Mutating a nanobody against a bacterial HicB-like antitoxin

The target, a bacterial HicB-like antitoxin domain-containing protein: MPERTRAKVLVNLIYDKDYKGYVAEVPQLPGCMSQGKTAEAALKNARKAIRVYLREAGGRRLREVPEVITSQIEVRL

The starting binder, a 114-residue nanobody: QVQLVESGGGLVQAGGSLRLSCAASGSEKLTEAVGWYRQAPGKQRELVAAIAYGGRTNYADSVKGRFTLSRDNAKNTVYLQMNSLKPEDTAVYYCNVLNSDKYWGQGTQVTVSS

Modelled complex:
């Protein structure tokens, strides 16, 4: 039986003050985005958006994501 | 889910422009993110542009720089400005609540002649 592939997908969350919630963008899939009132909701919606996007693109497979580490640092100004 | 109605399609020569509208029916508010999709004969429907409630946009590579998506939340309407149109842009264009599988409208035909 064929098995579903698991993949790590980069998702950017952007807080939107007008919406008072989050926009999720997927840099690896141009045009793919979602929104939600909480970070958790936006990510849940992003998972759905990614599945729909890849299904509608005729089974396009997601390329492996390069290892990326995002960090925050505090700087005294 | 809010019902959305597409309009503004037509026949245009290559290099021309069209503006599509996507309006919530009746007095319904449109607080959702909205996607514009297109489907050419014999092809799968594809997302071309999306706009969040606050106006943040995202575009497919094939239309980036040529299409501009905007919204007027007071009028519950989203606009797709299509410039520098190519024959490859010929399709039926649909708008829907972003990432919804339900409640597709009739769409609006865009035909770009060479």
């Amino acid at each position: 039986m064929p098995e579903r592939t698991r993949a790590k997908v980069l998702v950017n969350l952007i807080y939107d003050k007008d919406y008072k919630g989050y926009v999720a963008e997927v840099p690896q899939l141009p045009g793919c985005m979602s929104q939600g009132k909480t970070a958790e909701a936006a990510l849940k919606n992003a998972r759905k958006a990614i599945r729909v996007y890849l299904r509608e693109a005729g089974g396009r497979r997601l390329r492996e994501v390069p290892e990326v580490i995002t960090s925050q640092i505090e700087v005294r100004l | 889910q809010v019902q959305l109605v597409e309009s503004g399609g037509g026949l245009v020569q290559a290099g021309g422009s069209l503006r599509l509208s996507c309006a919530a029916s009746g007095s319904e508010k449109l607080t959702e993110a909205v996607g514009w999709y297109r489907q050419a004969p014999g092809k799968q429907r594809e997302l071309v542009a999306a706009i969040a409630y606050g106006g943040r946009t995202n575009y497919a590579d094939s239309v980036k720089g040529r299409f501009t998506l905007s919204r007027d939340n007071a009028k519950n309407t989203v606009y797709l400005q299509m410039n520098s149109l190519k024959p490859e842009d010929t399709a039926v264009y649909y708008c829907n609540v972003l990432n919804s599988d339900k409640y597709w409208g009739q769409g609006t035909q865009v035909t770009v002649s060479s």

Residues are numbered sequentially along each chain, with no antibody numbering scheme. The site spans the target's strand residues Ile14, Asp16, Val23, Glu25 and Met33 to Gln35, the neighbouring loops, and a helical surface from Asn45 to Glu56. The binder's CDR2 lies over the strands and loops, CDR1 meets target Gln35, and CDR3 reaches target Met33 and the helix. All structures and effects here are computed from models of the interface, not measured. Each mutant is built on and compared with the reference, the best design so far.

Relative to the starting design, Y53R is predicted to make a much poorer binder. In CDR2, the binder's Tyr53 rests against target Asp18 and Tyr19, and its backbone hydrogen-bonds to target Gln35. Arginine keeps only the Tyr19 contact, and binder Thr31 also loses its backbone bond to Gln35. The ring may steady this edge of the interface in a way a flexible chain cannot.

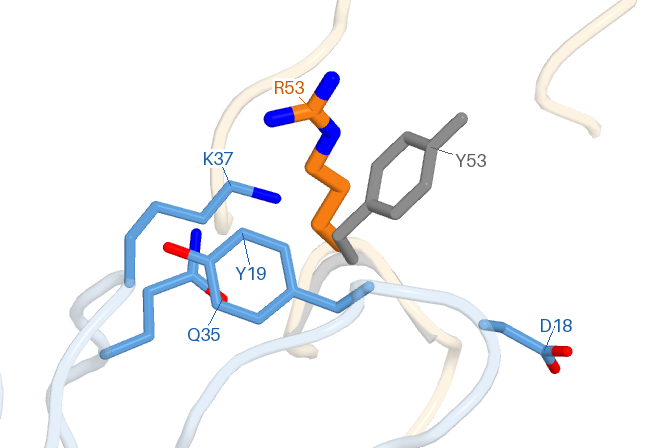
Y53R near target Asp18, Tyr19 and Gln35, with the old side chain in gray, the new one in orange and target residues in blue. Each close-up shows one of several predicted models, with close polar atoms joined by dashes; a bond that most other predictions lack is treated as absent in the text.

The bottom line on L98V is improved predicted binding. This CDR3 side chain shifts from target Met33 to Ser34. Binder Asn99 trades its hydrogen bond to the target's Met33 backbone for one to Asn45, while binder Tyr53 leaves target Asp18. The shorter side chain may let CDR3 settle more comfortably by the helix. This mutant becomes the reference.

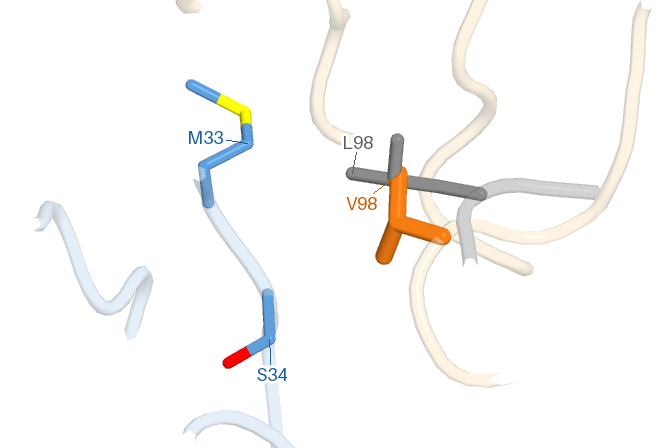
L98V beside target Met33 and Ser34.

If R56Y is introduced, binding is expected to weaken sharply. The binder's Arg56, in CDR2, lies across target Ile14, Val23 and Glu25 and forms a salt bridge with the glutamate. Tyrosine covers the same residues and adds target Met33, but offers Glu25 only a neutral hydrogen bond, and binder Val98 slips off target Ser34. The charge pair seems to be worth more than the extra packing.

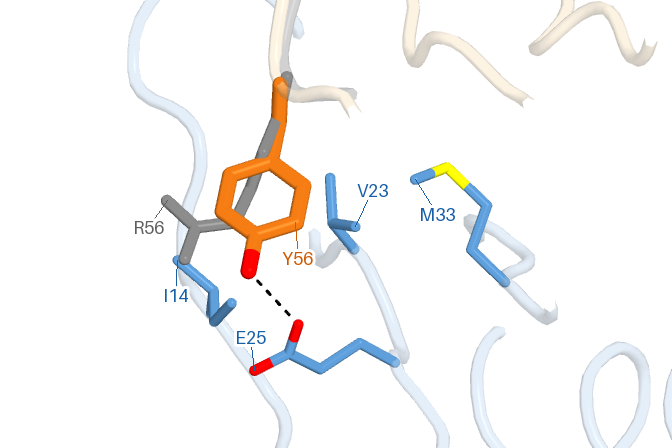
R56Y among target Ile14, Val23, Glu25 and Met33.

Together, A52N and T57A in CDR2 probably improve binding. Asn52 keeps the alanine's contact with target Val23 and adds a hydrogen bond to target Asp16, while binder position 57 stays peripheral. Binder Asn58 and Asp101 also gain contacts with target Glu25 and Glu56, respectively. The new hydrogen bond is an attractive explanation, but neither mutation is tested alone. Both enter the reference.

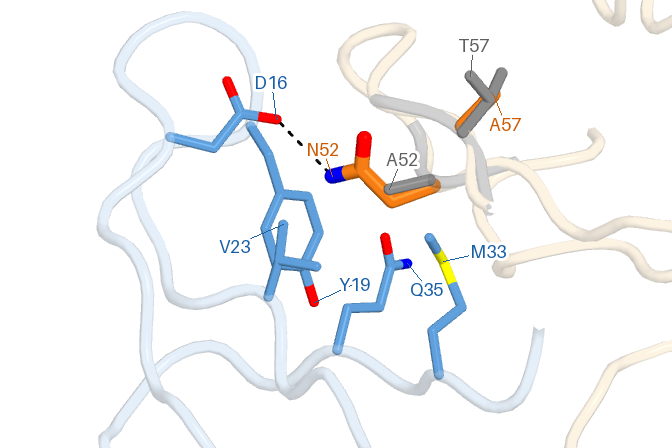
A52N and T57A, with target Asp16, Val23 and Met33 nearby.

If G54P and V98D are applied, predicted binding falls steeply. The binder no longer takes up a reliable position, so there are no new contacts to read. Proline could distort the CDR2 turn near target Asp16, Asp18 and Tyr19, and aspartate brings a charge close to the nonpolar target Met33, Ala49 and Val52. Either could be responsible.

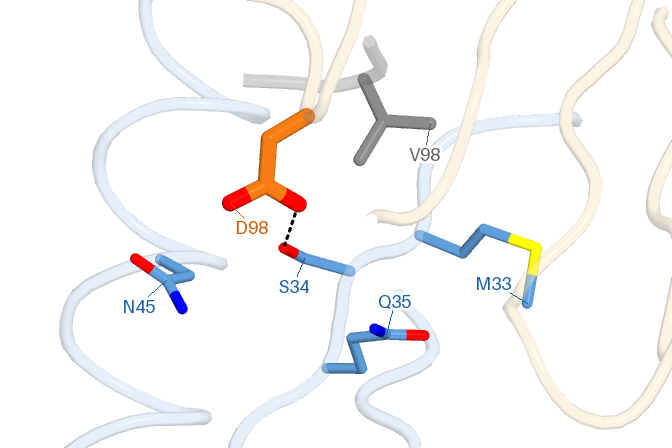
V98D near target Met33, Ser34 and Asn45.

Compared with the reference, E32I with N99K gives a far poorer binder in the model. Position 32 in CDR1 only grazes target Gln35 with either side chain. Lys99 hydrogen-bonds to target Asn45, but loses the asparagine's contact with target Ala49 and puts a positive charge beside target Lys48. Repulsion is plausible, though the two mutations are not separated.

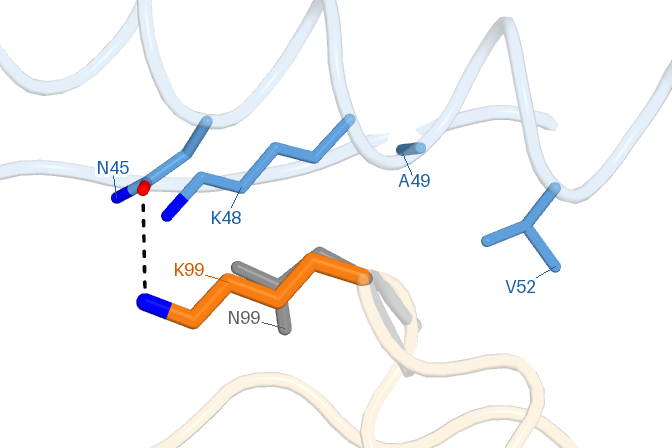
N99K facing target Asn45, Lys48 and Ala49.

For N52R, the bottom line is much poorer predicted binding. The binder's Asn52 bonds to target Asp16 and sits against target Val23, whereas the arginine mutant cannot be placed with confidence. A positive charge might seem a good match for the aspartate, but there is probably too little room for so long a side chain.

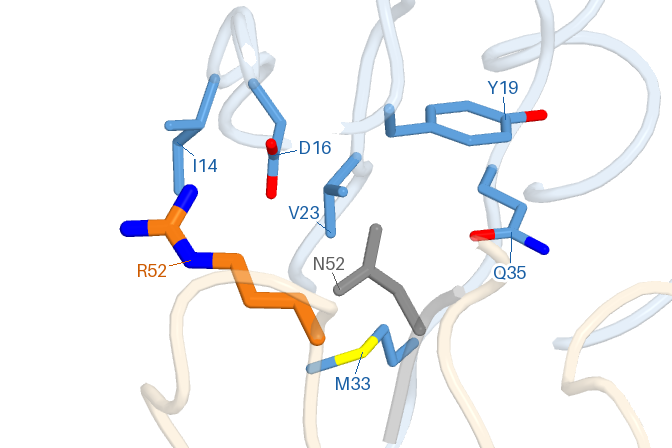
N52R near target Asp16, Tyr19, Val23 and Gln35.

With I51T and S100T introduced, binding should stay about the same, by prediction. Old and new side chains alike only brush the target, binder position 51 at Met33 and position 100 at Val52. Binder Asn52 picks up a contact with target Gln35 to no evident benefit, and the reference stands.

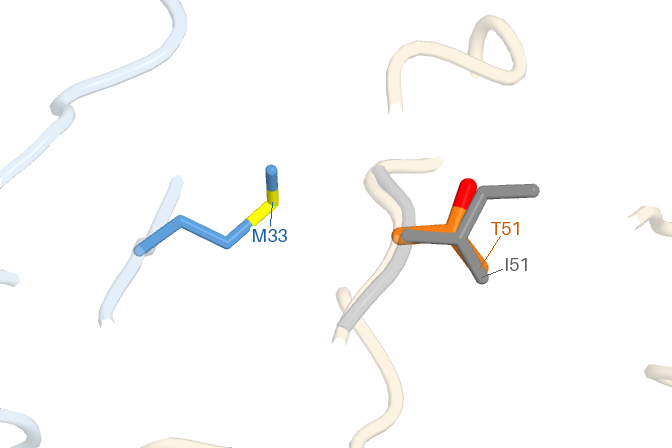
I51T beside target Met33.

The CDR2 pair I51M and G54N probably impairs binding severely. Neither original residue makes much contact, yet the mutant has no dependable binding mode, so the contacts do not explain the loss. Both mutants that replace binder Gly54 fail this way, hinting that the turn needs glycine, although each carries a second mutation.

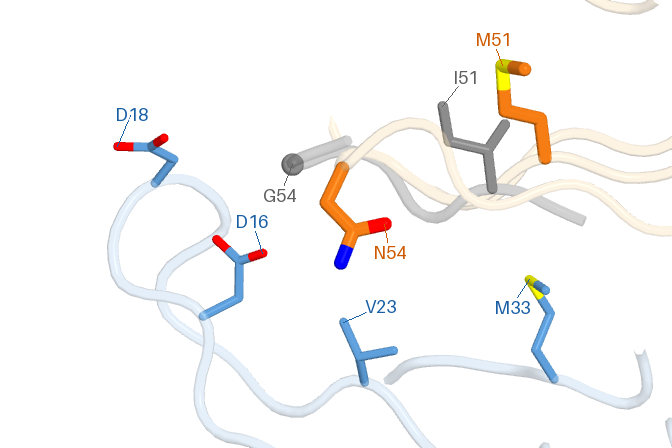
G54N and I51M, with target Asp16, Asp18, Val23 and Met33.

If V98A and D101N are applied to CDR3, computed binding stays flat. Ala98, like valine in the current reference, touches the target only lightly. The binder's Asp101 forms a salt bridge with target Arg55 but also sits near the negative target Glu56. Asparagine gives up the bridge and hydrogen-bonds to Glu56 instead, perhaps an even trade. Neither mutation is kept.

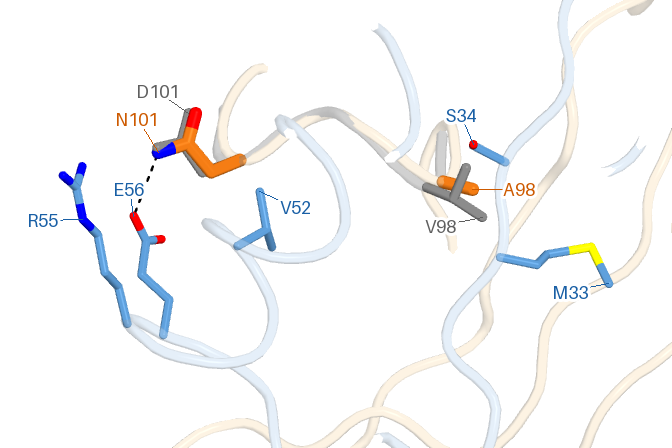
D101N and V98A, with target Met33, Val52, Arg55 and Glu56.

Relative to the reference, N52L is predicted to make a much poorer binder. The model finds no convincing arrangement for the complex. Leucine might suit target Val23, but it cannot hydrogen-bond to target Asp16 and is bulkier than asparagine. Since alanine docks here without that bond, crowding is the likelier cause, as with arginine.

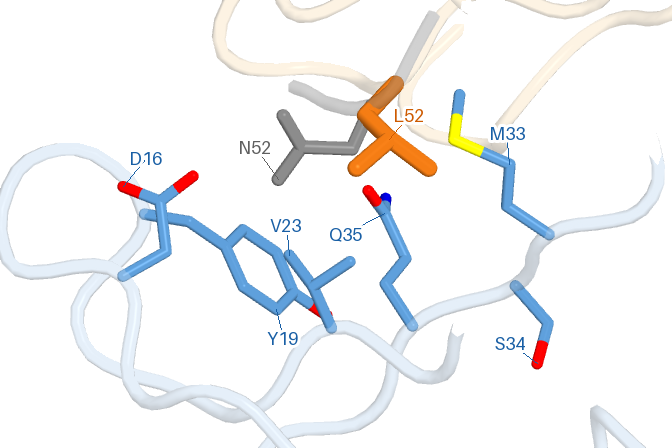
N52L near target Asp16, Val23, Met33 and Gln35.

The bottom line on the reversion V98L is poorer predicted binding. Leucine again presses on target Met33, and binder Asn99 and Tyr59 regain hydrogen bonds to the target backbone at Met33 and Gly31. But binder Tyr37 loses target Ala57, and binder Asp101 loses target Glu56. The larger side chain may favor the strand at the expense of the helix end.

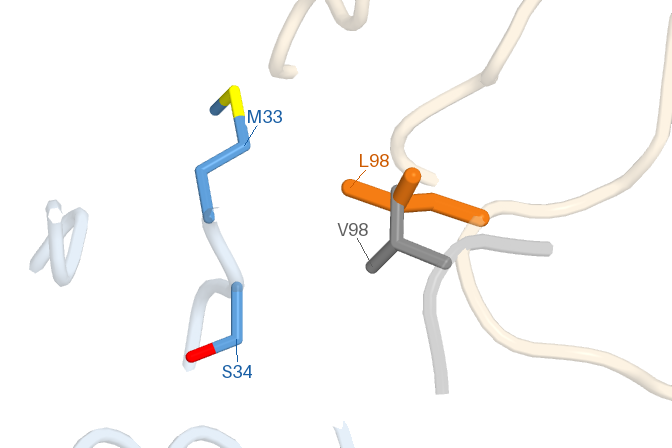
V98L beside target Met33 and Ser34.

If A33L and Y53G are introduced, binding is expected to weaken greatly. Leu33 in CDR1 extends the alanine's contact with target Gln35 to Met33 and Ser34, but Gly53 makes no lasting contact, abandoning target Tyr19 and Gln35. Binder Thr31 loses its Gln35 bond too, and binder Arg56 leaves target Val23. New hydrogen bonds from binder Tyr59 and Asn99 do not compensate. Losing the ring fits the Y53R result, though the leucine may contribute.

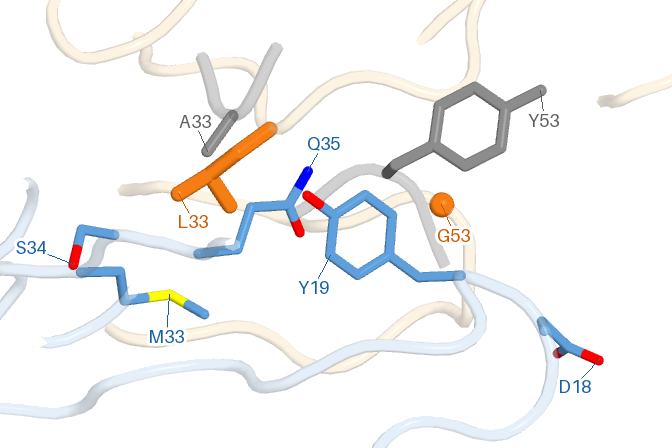
A33L and Y53G, with target Tyr19, Met33, Ser34 and Gln35.

D101E probably makes no difference to binding. The longer acid keeps the salt bridge to target Arg55 and no longer crowds the charge of target Glu56, but it stops packing against that residue and target Val52. Binder Asn58 also loses a hydrogen bond to target Glu25. The changes seem to cancel, and Asp101 stays.

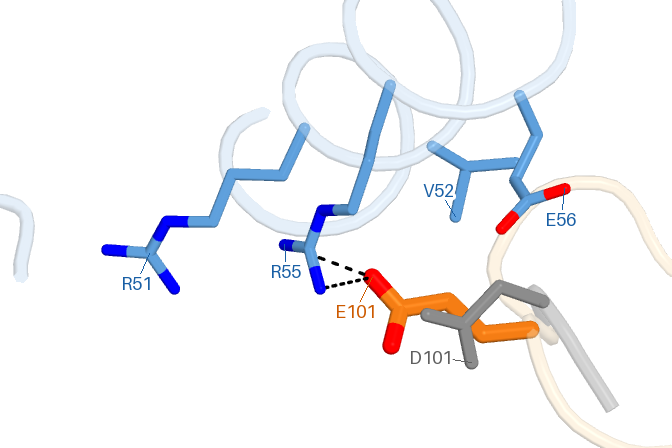
D101E near target Val52, Arg55 and Glu56.

If Y53R and D101T are applied together, predicted binding goes down. This time Arg53 keeps both the contact with target Tyr19 and the backbone bond to target Gln35, which may be why the loss is milder than for Y53R earlier. Thr101 still lies against target Val52 and Glu56 but cannot form the Arg55 salt bridge, and binder Arg56 loses packing against target Glu25.

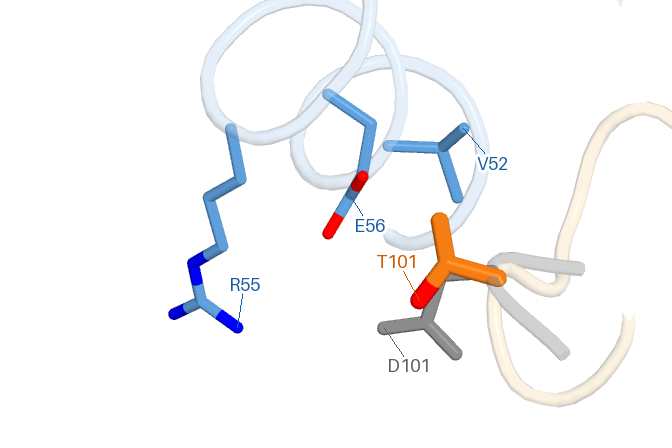
D101T near target Val52, Arg55 and Glu56.

Against the reference, N52G with N99S is modelled as an equivalent binder. Gly52 gives up target Asp16 and Val23, Ser99 keeps target Lys48 but not Ala49, and binder Tyr59 gains a backbone bond to target Gly31. The Asp16 hydrogen bond thus looks dispensable, at least in this combination. The reference is unchanged.

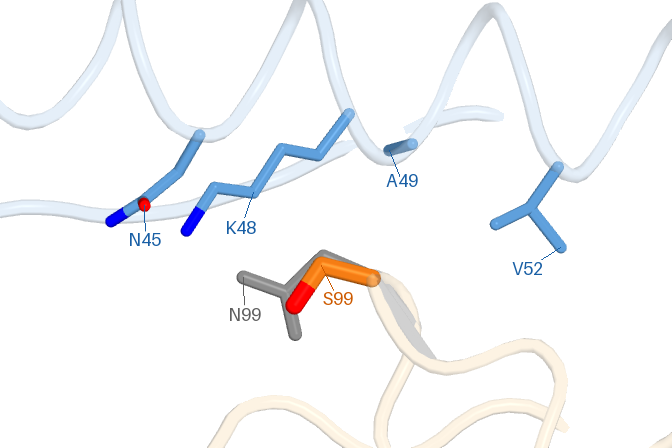
N99S facing target Asn45, Lys48 and Ala49.

For T31N, the bottom line is that predicted binding is unaffected. This CDR1 residue bonds to target Gln35 through its backbone, which asparagine does equally well. Binder Asp101 loses its contact with target Glu56 at no apparent cost, and Thr31 stays.

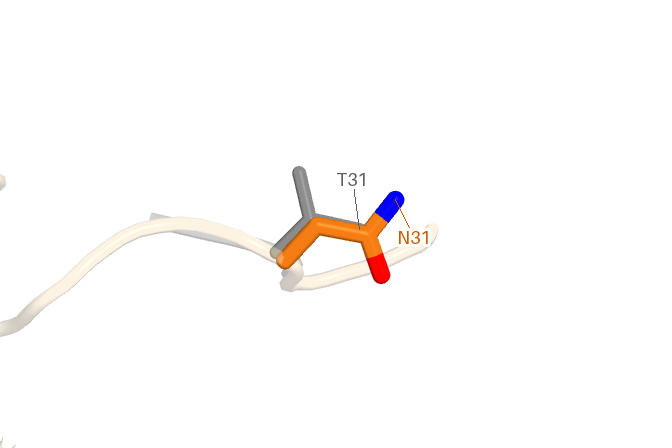
T31N, with no target residue close enough to be drawn.

If N99V is introduced, binding is predicted to improve. Where asparagine lies against target Lys48 and Ala49, valine lies against Asn45 and Lys48, and binder Asn52 gains a contact with target Gln35. A compact nonpolar side chain may suit the aliphatic parts of these helix residues without having to shed water from a polar group. This mutant becomes the reference.

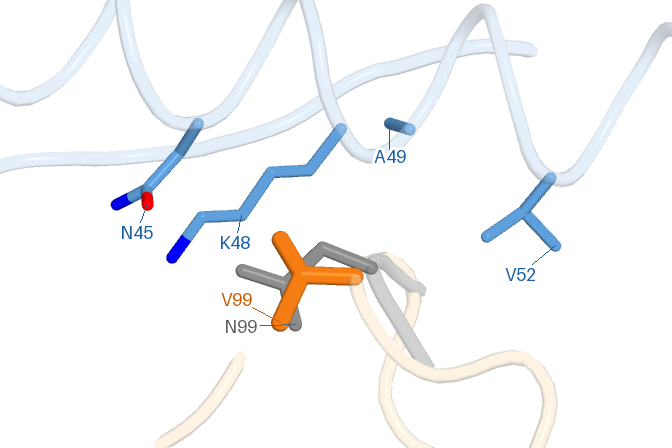
N99V facing target Asn45, Lys48, Ala49 and Val52.

The best design overall carries A52N, T57A, L98V and N99V. It has a confidently modelled interface and is predicted to bind far better than the starting nanobody.

Its sequence is: QVQLVESGGGLVQAGGSLRLSCAASGSEKLTEAVGWYRQAPGKQRELVAAINYGGRANYADSVKGRFTLSRDNAKNTVYLQMNSLKPEDTAVYYCNVVVSDKYWGQGTQVTVSS

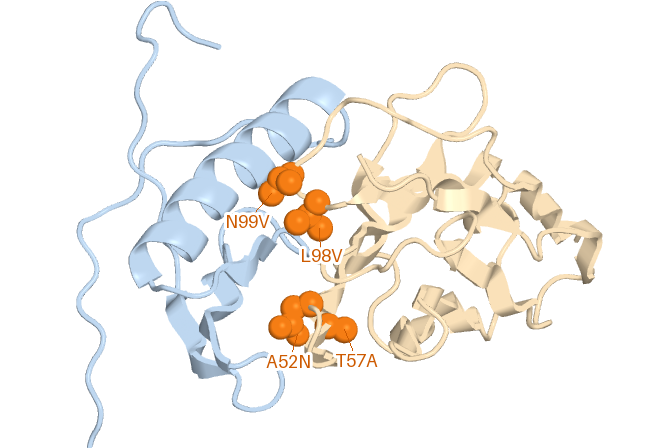
The whole final complex, with the target in pale blue, the binder in pale orange and the side chains that differ from the start as orange spheres.

The predictions favor a binder anchored by CDR2, with arginine at 56 pairing with target Glu25 and tyrosine at 53 against target Tyr19. Position 52 should be small, with asparagine able to reach target Asp16, and Gly54 is safest left alone. Backbone bonds from binder positions 31 and 53 hold target Gln35, while Ala50 and Asn58 cover target Met33 and framework Leu47 meets target Gly31, Cys32 and Tyr53. In CDR3, the models prefer compact nonpolar residues, valine at 98 beside target Ser34 and at 99 against target Asn45 and Lys48. Binder position 101 accepts either acid facing target Arg55, and asparagine too in the pairing tried. They disfavor bulk at 52, leucine at 98, and replacing the binder's Tyr53 or Arg56. On the weaker evidence of double mutants, aspartate at 98 and lysine at 99 are also best avoided.